Designing a minibinder for a DUF2147 domain

The binder covers a surface of strands and loops on a DUF2147 domain-containing protein from Rhodobacterales. This surface mixes hydrophobic patches with exposed aspartates and arginines.

Target: MKQLATLFLISLFAACPALADPIEGLWRTAPDDHGDVGFIRVGSCGESYCGVLERAENAQGKAIQPDTLGRKIVWNLTHSDSNEYKGRIYAPDRDKEYMSKLELSGDRISVNGCVLGGLICRNGGQWTREE

Starting binder: PPNGFFNFGNEGFAAEAIRDLARRQARTEAEAERYARQIQRLHREYDRRVARMDREVARLLAQGMGPAEARRLRERMAERLIAEFSRRLHRIFQ

Predicted starting complex, target first:
């Protein structure tokens, strides 16, 4: 019986563990006017990243059940520069979405919203990594 | 419900973003107010133009355009729209 020599071609690729994108994780939002905070789970969503409101807490750190629980808060996030992501952000108190530019620096995300297709932007706060 | 995902300010996010830009460009408060009014009109027109663009893309999808082709078309249309509005915004400050 002749053995085929093609069985060793797979050994040319050392398996590197896939590293999660730095944007992935659980992110704690800035508190709102009532002291409430959200926890946004950011992960892969097809060829982009999205963030879902996984849980929320009041100012005393007690769990709350807002209507937005389980909703996508950020989506279509893709790299636009080394530490910059562009996508969309939902504003529940306005029931509107905006273009967003997220700038990652270590365990912080600077959250910017934009109008006029990105020509006019304003910083909307900072998220901190919880996980 | 939590709204701390993004700080919108007292007058709403778009209005505050426009005011910030107008104040950076203006020499006086009166000029900043004029710029802000002009930019706000431009912003409302941009939103109407985007809504029109999205209706056209939806129509093409309903007529059988492939989703990937529709996405690329929307990207090209949006790029042209942004370029137009960039020039119009720049003219306000001249």
């Amino acid at each position: 019986m002749k053995q085929l020599a093609t069985l060793f071609l797979i050994s040319l690729f050392a398996a590197c563990p896939a590293l999660a994108d730095p944007i992935e994780g659980l992110w704690r939002t800035a508190p709102d006017d009532h002291g409430d905070v959200g926890f946004i789970r950011v992960g892969s969503c097809g060829e982009s990243y999205c963030g879902v409101l996984e849980r929320a807490e009041n100012a005393q750190g007690k769990a709350i059940q807002p209507d937005t629980l389980g909703r996508k808060i950020v989506w279509n996030l893709t790299h636009s520069d080394s530490n910059e992501y562009k996508g969309r952000i939902y504003a529940p108190d306005r029931d509107k979405e905006y273009m967003s530019k997220l700038e990652l620096s270590g365990d912080r995300i600077s959250v910017n919203g934009c109008v006029l297709g990105g020509l006019i932007c304003r910083n909307g706060g900072q998220w901190t990594r919880e996980e | 419900p939590p709204n701390g995902f993004f700080n919108f300010g007292n007058e709403g996010f778009a209005a505050e973003a426009i005011r910030d830009l107008a104040r950076r460009q203006a020499r006086t408060e009166a000029e900043a107010e004029r710029y802000a009014r002009q930019i706000q009109r431009l912003h409302r027109e941009y939103d109407r133009r985007v809504a029109r663009m999205d209706r056209e893309v939806a129509r093409l999808l309903a007529q059988g355009m492939g989703p990937a082709e529709a996405r690329r078309l929307r990207e090209r249309m949006a790029e042209r729209l942004i370029a137009e509005f960039s020039r119009r915004l720049h003219r306000i400050f001249q």

At the outset, the binder's N-terminal loop lies across target residues including Ile89, Pro92 and Gly124. Its first helix faces the target's Tyr98 and Arg122, and its other two helices meet the stretch from Val115 to Leu119.

Structures and changes in binding alike are predictions, not measurements. Each step alters the reference, the best design up to that point.

1. Problem: Do Phe6Asn and Tyr46Phe together make the binder weaker? Solution: No, it is predicted to be stronger, and both changes enter the reference. In the binder's loop, Phe6 rests against the target's Ile89, Val111 and Gly124, whereas Asn6 forms a backbone hydrogen bond with Gly124. In the second helix, Phe46 keeps the tyrosine's contacts with target Leu116 and Gly117, a nonpolar spot that may have little use for a hydroxyl. Neither change can be credited alone.

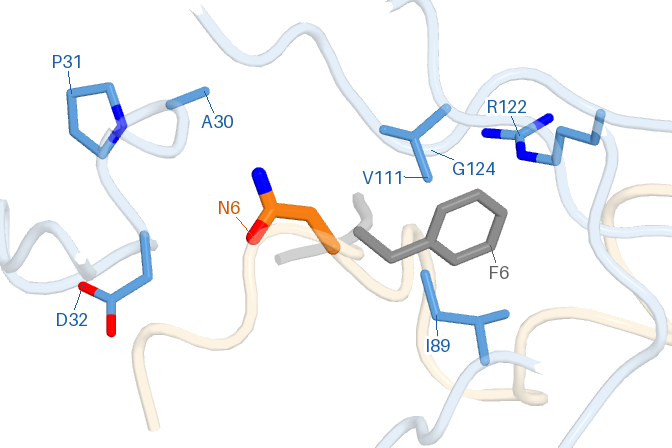
Phe6Asn near the target's Ile89, Val111 and Gly124, with the old side chain gray, the new one orange and target residues blue. Dashes in these pictures mark polar contacts in a single prediction; some don't hold up in repeat predictions, and the text doesn't count them.

2. Problem: Say whether Ala17Asp with Ser86Asp raises binding. Solution: It doesn't; predicted binding falls sharply. Position 17, in the first helix, still meets target Arg122, and position 86, in the third, still meets Leu119. However, Asp17 forms no salt bridge, and the binder's Asp20 loses its own with Arg122. Burying charge may be costly at either site.

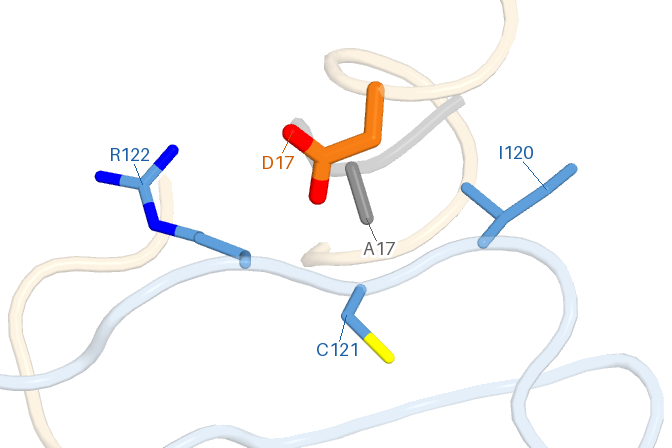
Ala17Asp beside the target's Ile120, Cys121 and Arg122.

3. Problem: Would the Leu21Tyr variant bind less or more avidly than the reference? Solution: More avidly, by prediction, so it becomes the reference. Both side chains reach from the first helix to target Ile120, which the broad ring may cover better. Farther off, the binder's Asn3 gains a hydrogen bond to target Thr68.

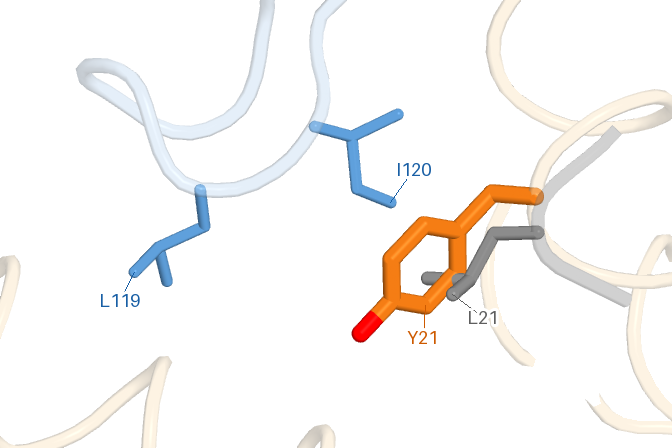
Leu21Tyr beside the target's Leu119 and Ile120.

4. Problem: What does Asn6Ser do to affinity? Solution: It lowers the computed affinity. Serine keeps the backbone hydrogen bond to target Gly124, but the binder's Asn3 lets go of Thr68 and Ile73. Asparagine may be better at holding the loop in shape.

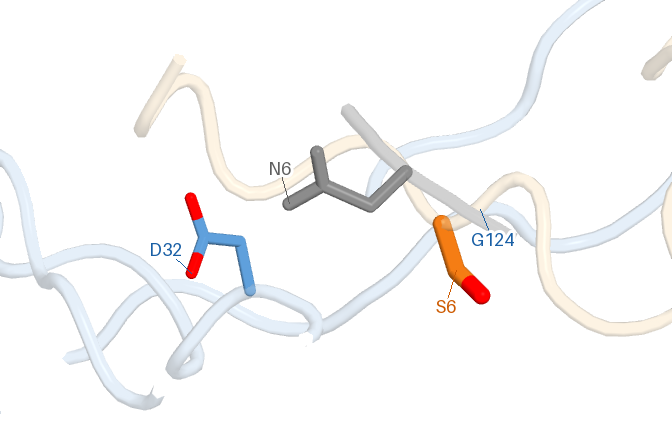
Asn6Ser near the target's Asp32 and Gly124.

5. Problem: True or false: the Ala17Gly variant would outperform the reference. Solution: False, it is expected to underperform. Alanine's methyl group sits against target Arg122, while glycine only grazes that residue and Ile120. The change probably costs both a snug contact and some helix stability.

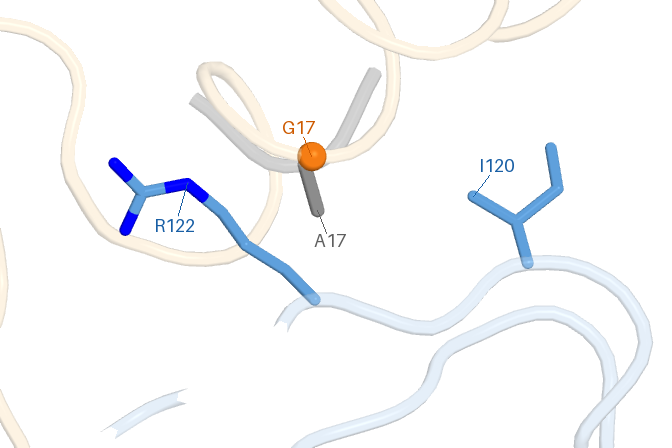
Ala17Gly beside the target's Ile120 and Arg122.

6. Problem: Does Phe13Lys make the binder weaker? Solution: Yes, far weaker in the model. From the first helix, Phe13 nestles among the target's Tyr98, Gly113 and Arg122, while lysine merely brushes Arg122. The likely penalty comes from removing a well-seated ring and bringing two positive charges together.

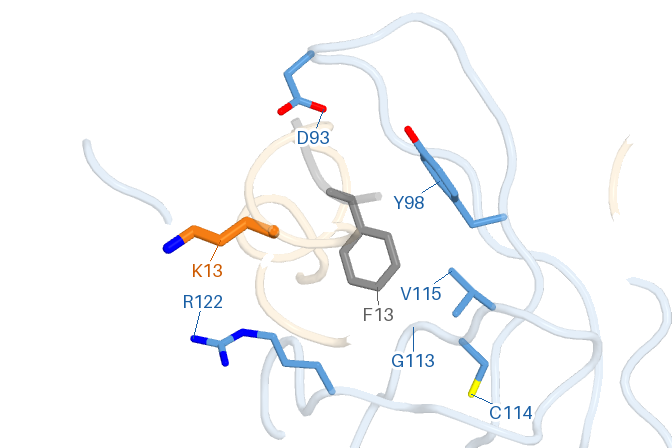
Phe13Lys near the target's Tyr98, Gly113 and Arg122.

7. Problem: Say whether Phe5Met raises binding. Solution: It doesn't; it lowers predicted binding. In the reference, the loop's Phe5 lies against target Ile89, Ala91, Gly113 and Gly124, roughly where Phe6 began. Methionine keeps Ile89 and Gly124 but trades the others for Val111 and Asn112. A flexible chain seems to anchor the loop less well than a flat ring.

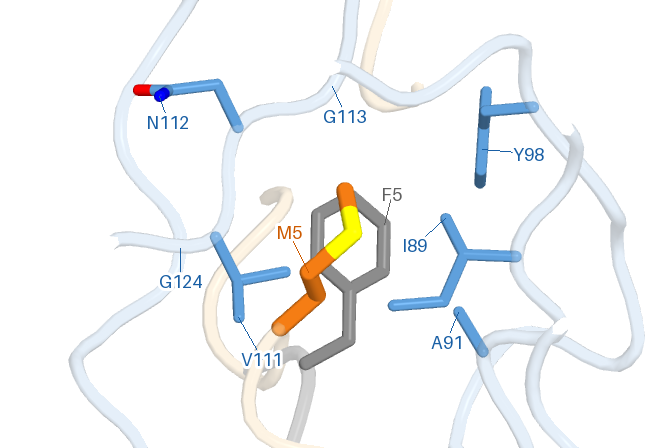
Phe5Met among the target's Ile89, Ala91, Val111, Asn112, Gly113 and Gly124.

8. Problem: Would a variant with Phe5His and Gly12Asp bind less or more avidly than the reference? Solution: Less avidly, the prediction says. The binder shifts on the target, and His5 leaves the Ile89 patch for Pro92. Gly12, at the loop's end, skims target Asp93 and Arg94, while Asp12 finds no lasting partner. Histidine may be too polar for the patch, but either change could be responsible.

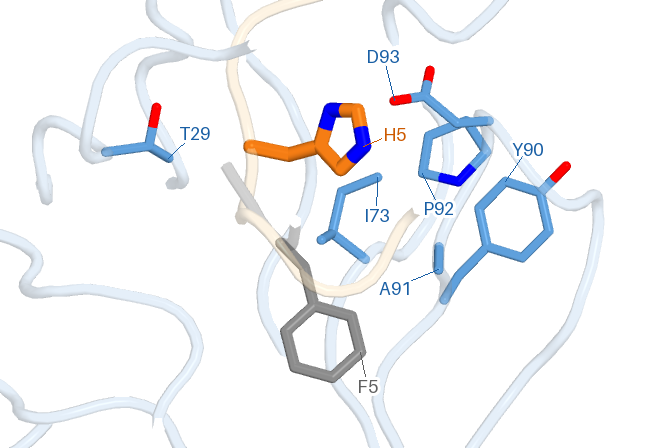
Phe5His near the target's Tyr90, Ala91 and Pro92, with the old binder laid onto the new pose.

9. Problem: What does Pro1Lys do to affinity? Solution: Nothing meaningful; predicted affinity holds steady, and Pro1 stays. Lysine keeps the contact with target Pro92 and adds a backbone hydrogen bond to Asp32 and a salt bridge with Asp67. At a chain end, such bonds may do little more than replace bonds to water.

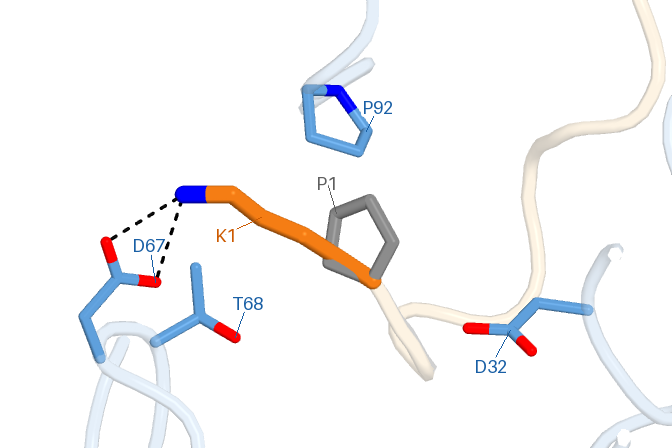
Pro1Lys near the target's Asp32, Asp67 and Pro92.

10. Problem: True or false: a variant with Phe13Trp and Ile39Val would outperform the reference. Solution: False, it is predicted to underperform. Trp13 still meets target Tyr98, Gly113 and Arg122, and position 39, in the second helix, remains at the fringe of Leu116 and Ile120. The binder's Asn3 and Glu11 lose hydrogen bonds to target Thr68 and Arg94, respectively. The larger ring may disturb the loop, though the valine's share is unknown.

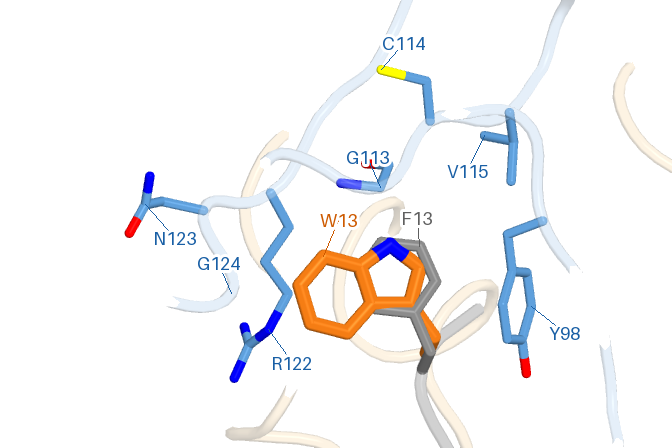
Phe13Trp among the target's Tyr98, Gly113 and Arg122.

11. Problem: Does Glu16Ile make the binder weaker? Solution: No, stronger by prediction, and the change joins the reference. Here Glu16, in the first helix, touches target Arg122 without a salt bridge, and isoleucine may better suit the arginine's hydrocarbon stem. The binder's loop also resettles: Asn6 moves from target Gly124 to Pro92, and Asn7 gains a hydrogen bond to the backbone of Asp33.

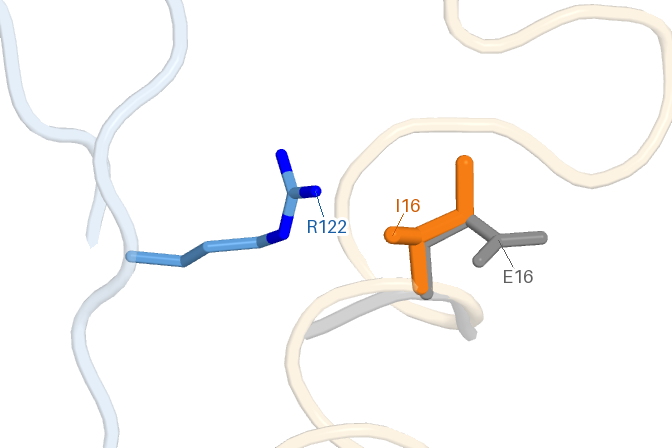
Glu16Ile beside the target's Arg122.

12. Problem: Say whether Phe5Met raises binding now that Ile16 is present. Solution: It doesn't; computed binding drops steeply. Methionine retains target Ile89 and Gly124 but gives up Ala91 and Gly113, this time with no substitutes. The binder's Pro2 and Asn3 also lose target Pro66 and Thr68, again suggesting that the ring steadies the loop.

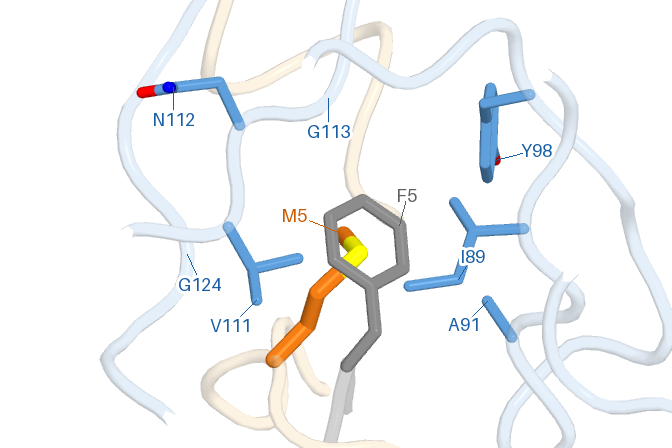
Phe5Met near the target's Ile89, Ala91, Gly113 and Gly124.

13. Problem: Would the Gly12Leu variant bind less or more avidly than the reference? Solution: Far less avidly, according to the model. Glycine just reaches target Arg94, leucine makes no consistent contact, and the binder's Asn3 and Asn7 lose hydrogen bonds to target Thr68 and Asp33. The turn into the first helix may need glycine's backbone freedom, which would also fit the aspartate in step 8.

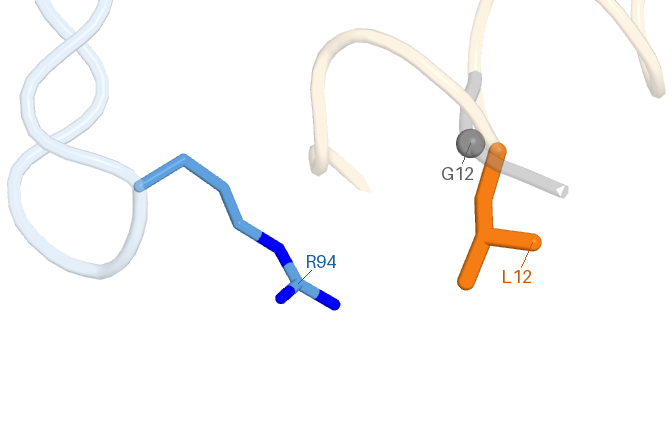
Gly12Leu near the target's Arg94, with the old binder laid onto the new pose.

14. Problem: What does Pro1Val do to affinity? Solution: Nothing meaningful is predicted, so the reference stands. Valine touches target Thr68 and Pro92 as proline does, and adds a backbone hydrogen bond to Asp32. As with lysine, extra bonding at this tip seems to count for little.

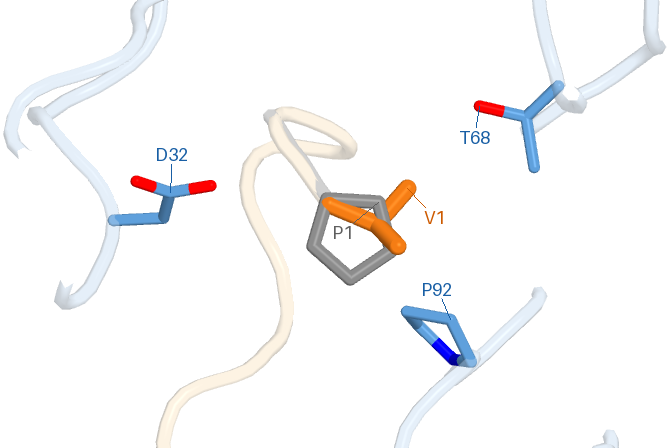
Pro1Val near the target's Asp32, Thr68 and Pro92.

15. Problem: True or false: the Gly4Asn variant would outperform the reference. Solution: False, it is expected to fall far short. The backbone of Gly4 hydrogen-bonds to target Trp127, whereas Asn4 bonds to Asp93. The binder moves, and its first two prolines lose contacts with target Pro92, Val37 and Pro66. The loop's original path may leave no room for a side chain here.

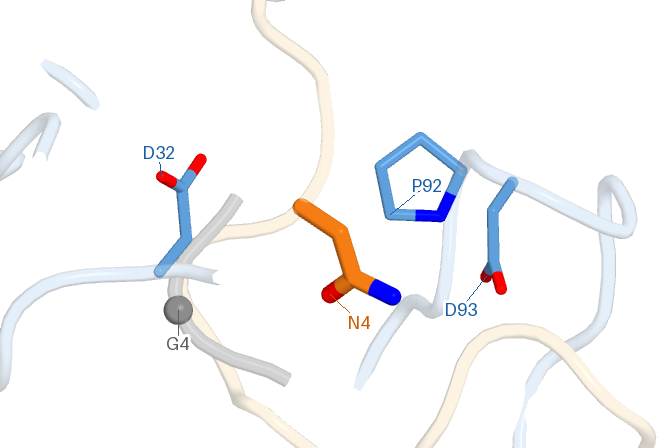
Gly4Asn near the target's Asp32, Pro92 and Asp93, with the old binder laid onto the new pose.

16. Problem: Does His43Val make the binder weaker? Solution: No, predicted binding is about the same, and His43 stays. From the second helix, histidine touches target Val115, and valine reaches Leu116 as well. The contacts do not explain why this closer hydrophobic match brings no gain.

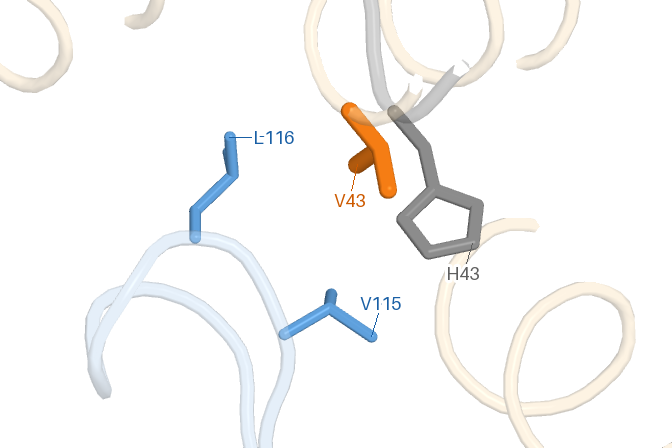
His43Val beside the target's Val115 and Leu116.

The best design overall comes from step 11 and carries Phe6Asn, Glu16Ile, Leu21Tyr and Tyr46Phe. It is predicted to bind far better than the starting binder, with a confidently modelled interface.

Final binder: PPNGFNNFGNEGFAAIAIRDYARRQARTEAEAERYARQIQRLHREFDRRVARMDREVARLLAQGMGPAEARRLRERMAERLIAEFSRRLHRIFQ

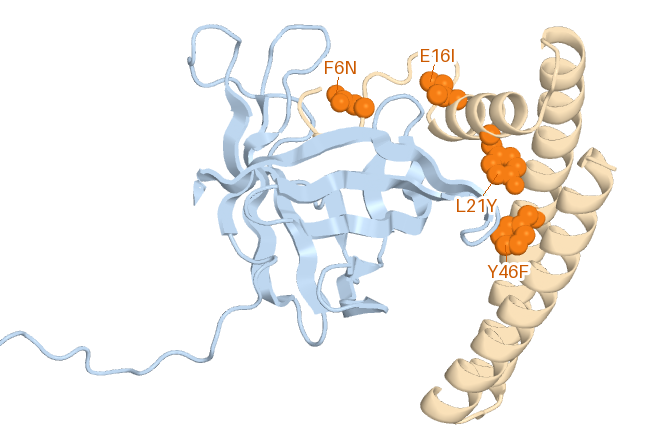
The final complex, with the target pale blue, the binder pale orange and side chains that differ from the start as orange spheres.

For this target, the predictions favor two phenylalanine anchors on the binder: Phe5 on the target's Ile89 and Ala91 patch, and Phe13 between its Tyr98 and Arg122. The binder's loop does best with glycine at positions 4 and 12, and with asparagine over serine at 6. Around target Arg122, the favored arrangement is nonpolar Ile16 and small Ala17, with Asp20 supplying the salt bridge. Binder Tyr21 covers target Ile120, and Phe46 lies on Leu116 and Gly117, though the latter's benefit is not isolated. Positions 1 and 43 tolerate the changes tried.

The predictions argue against methionine at 5, lysine at 13, glycine at 17, side chains in place of the glycines at 4 and 12, and aspartates added together at 17 and 86.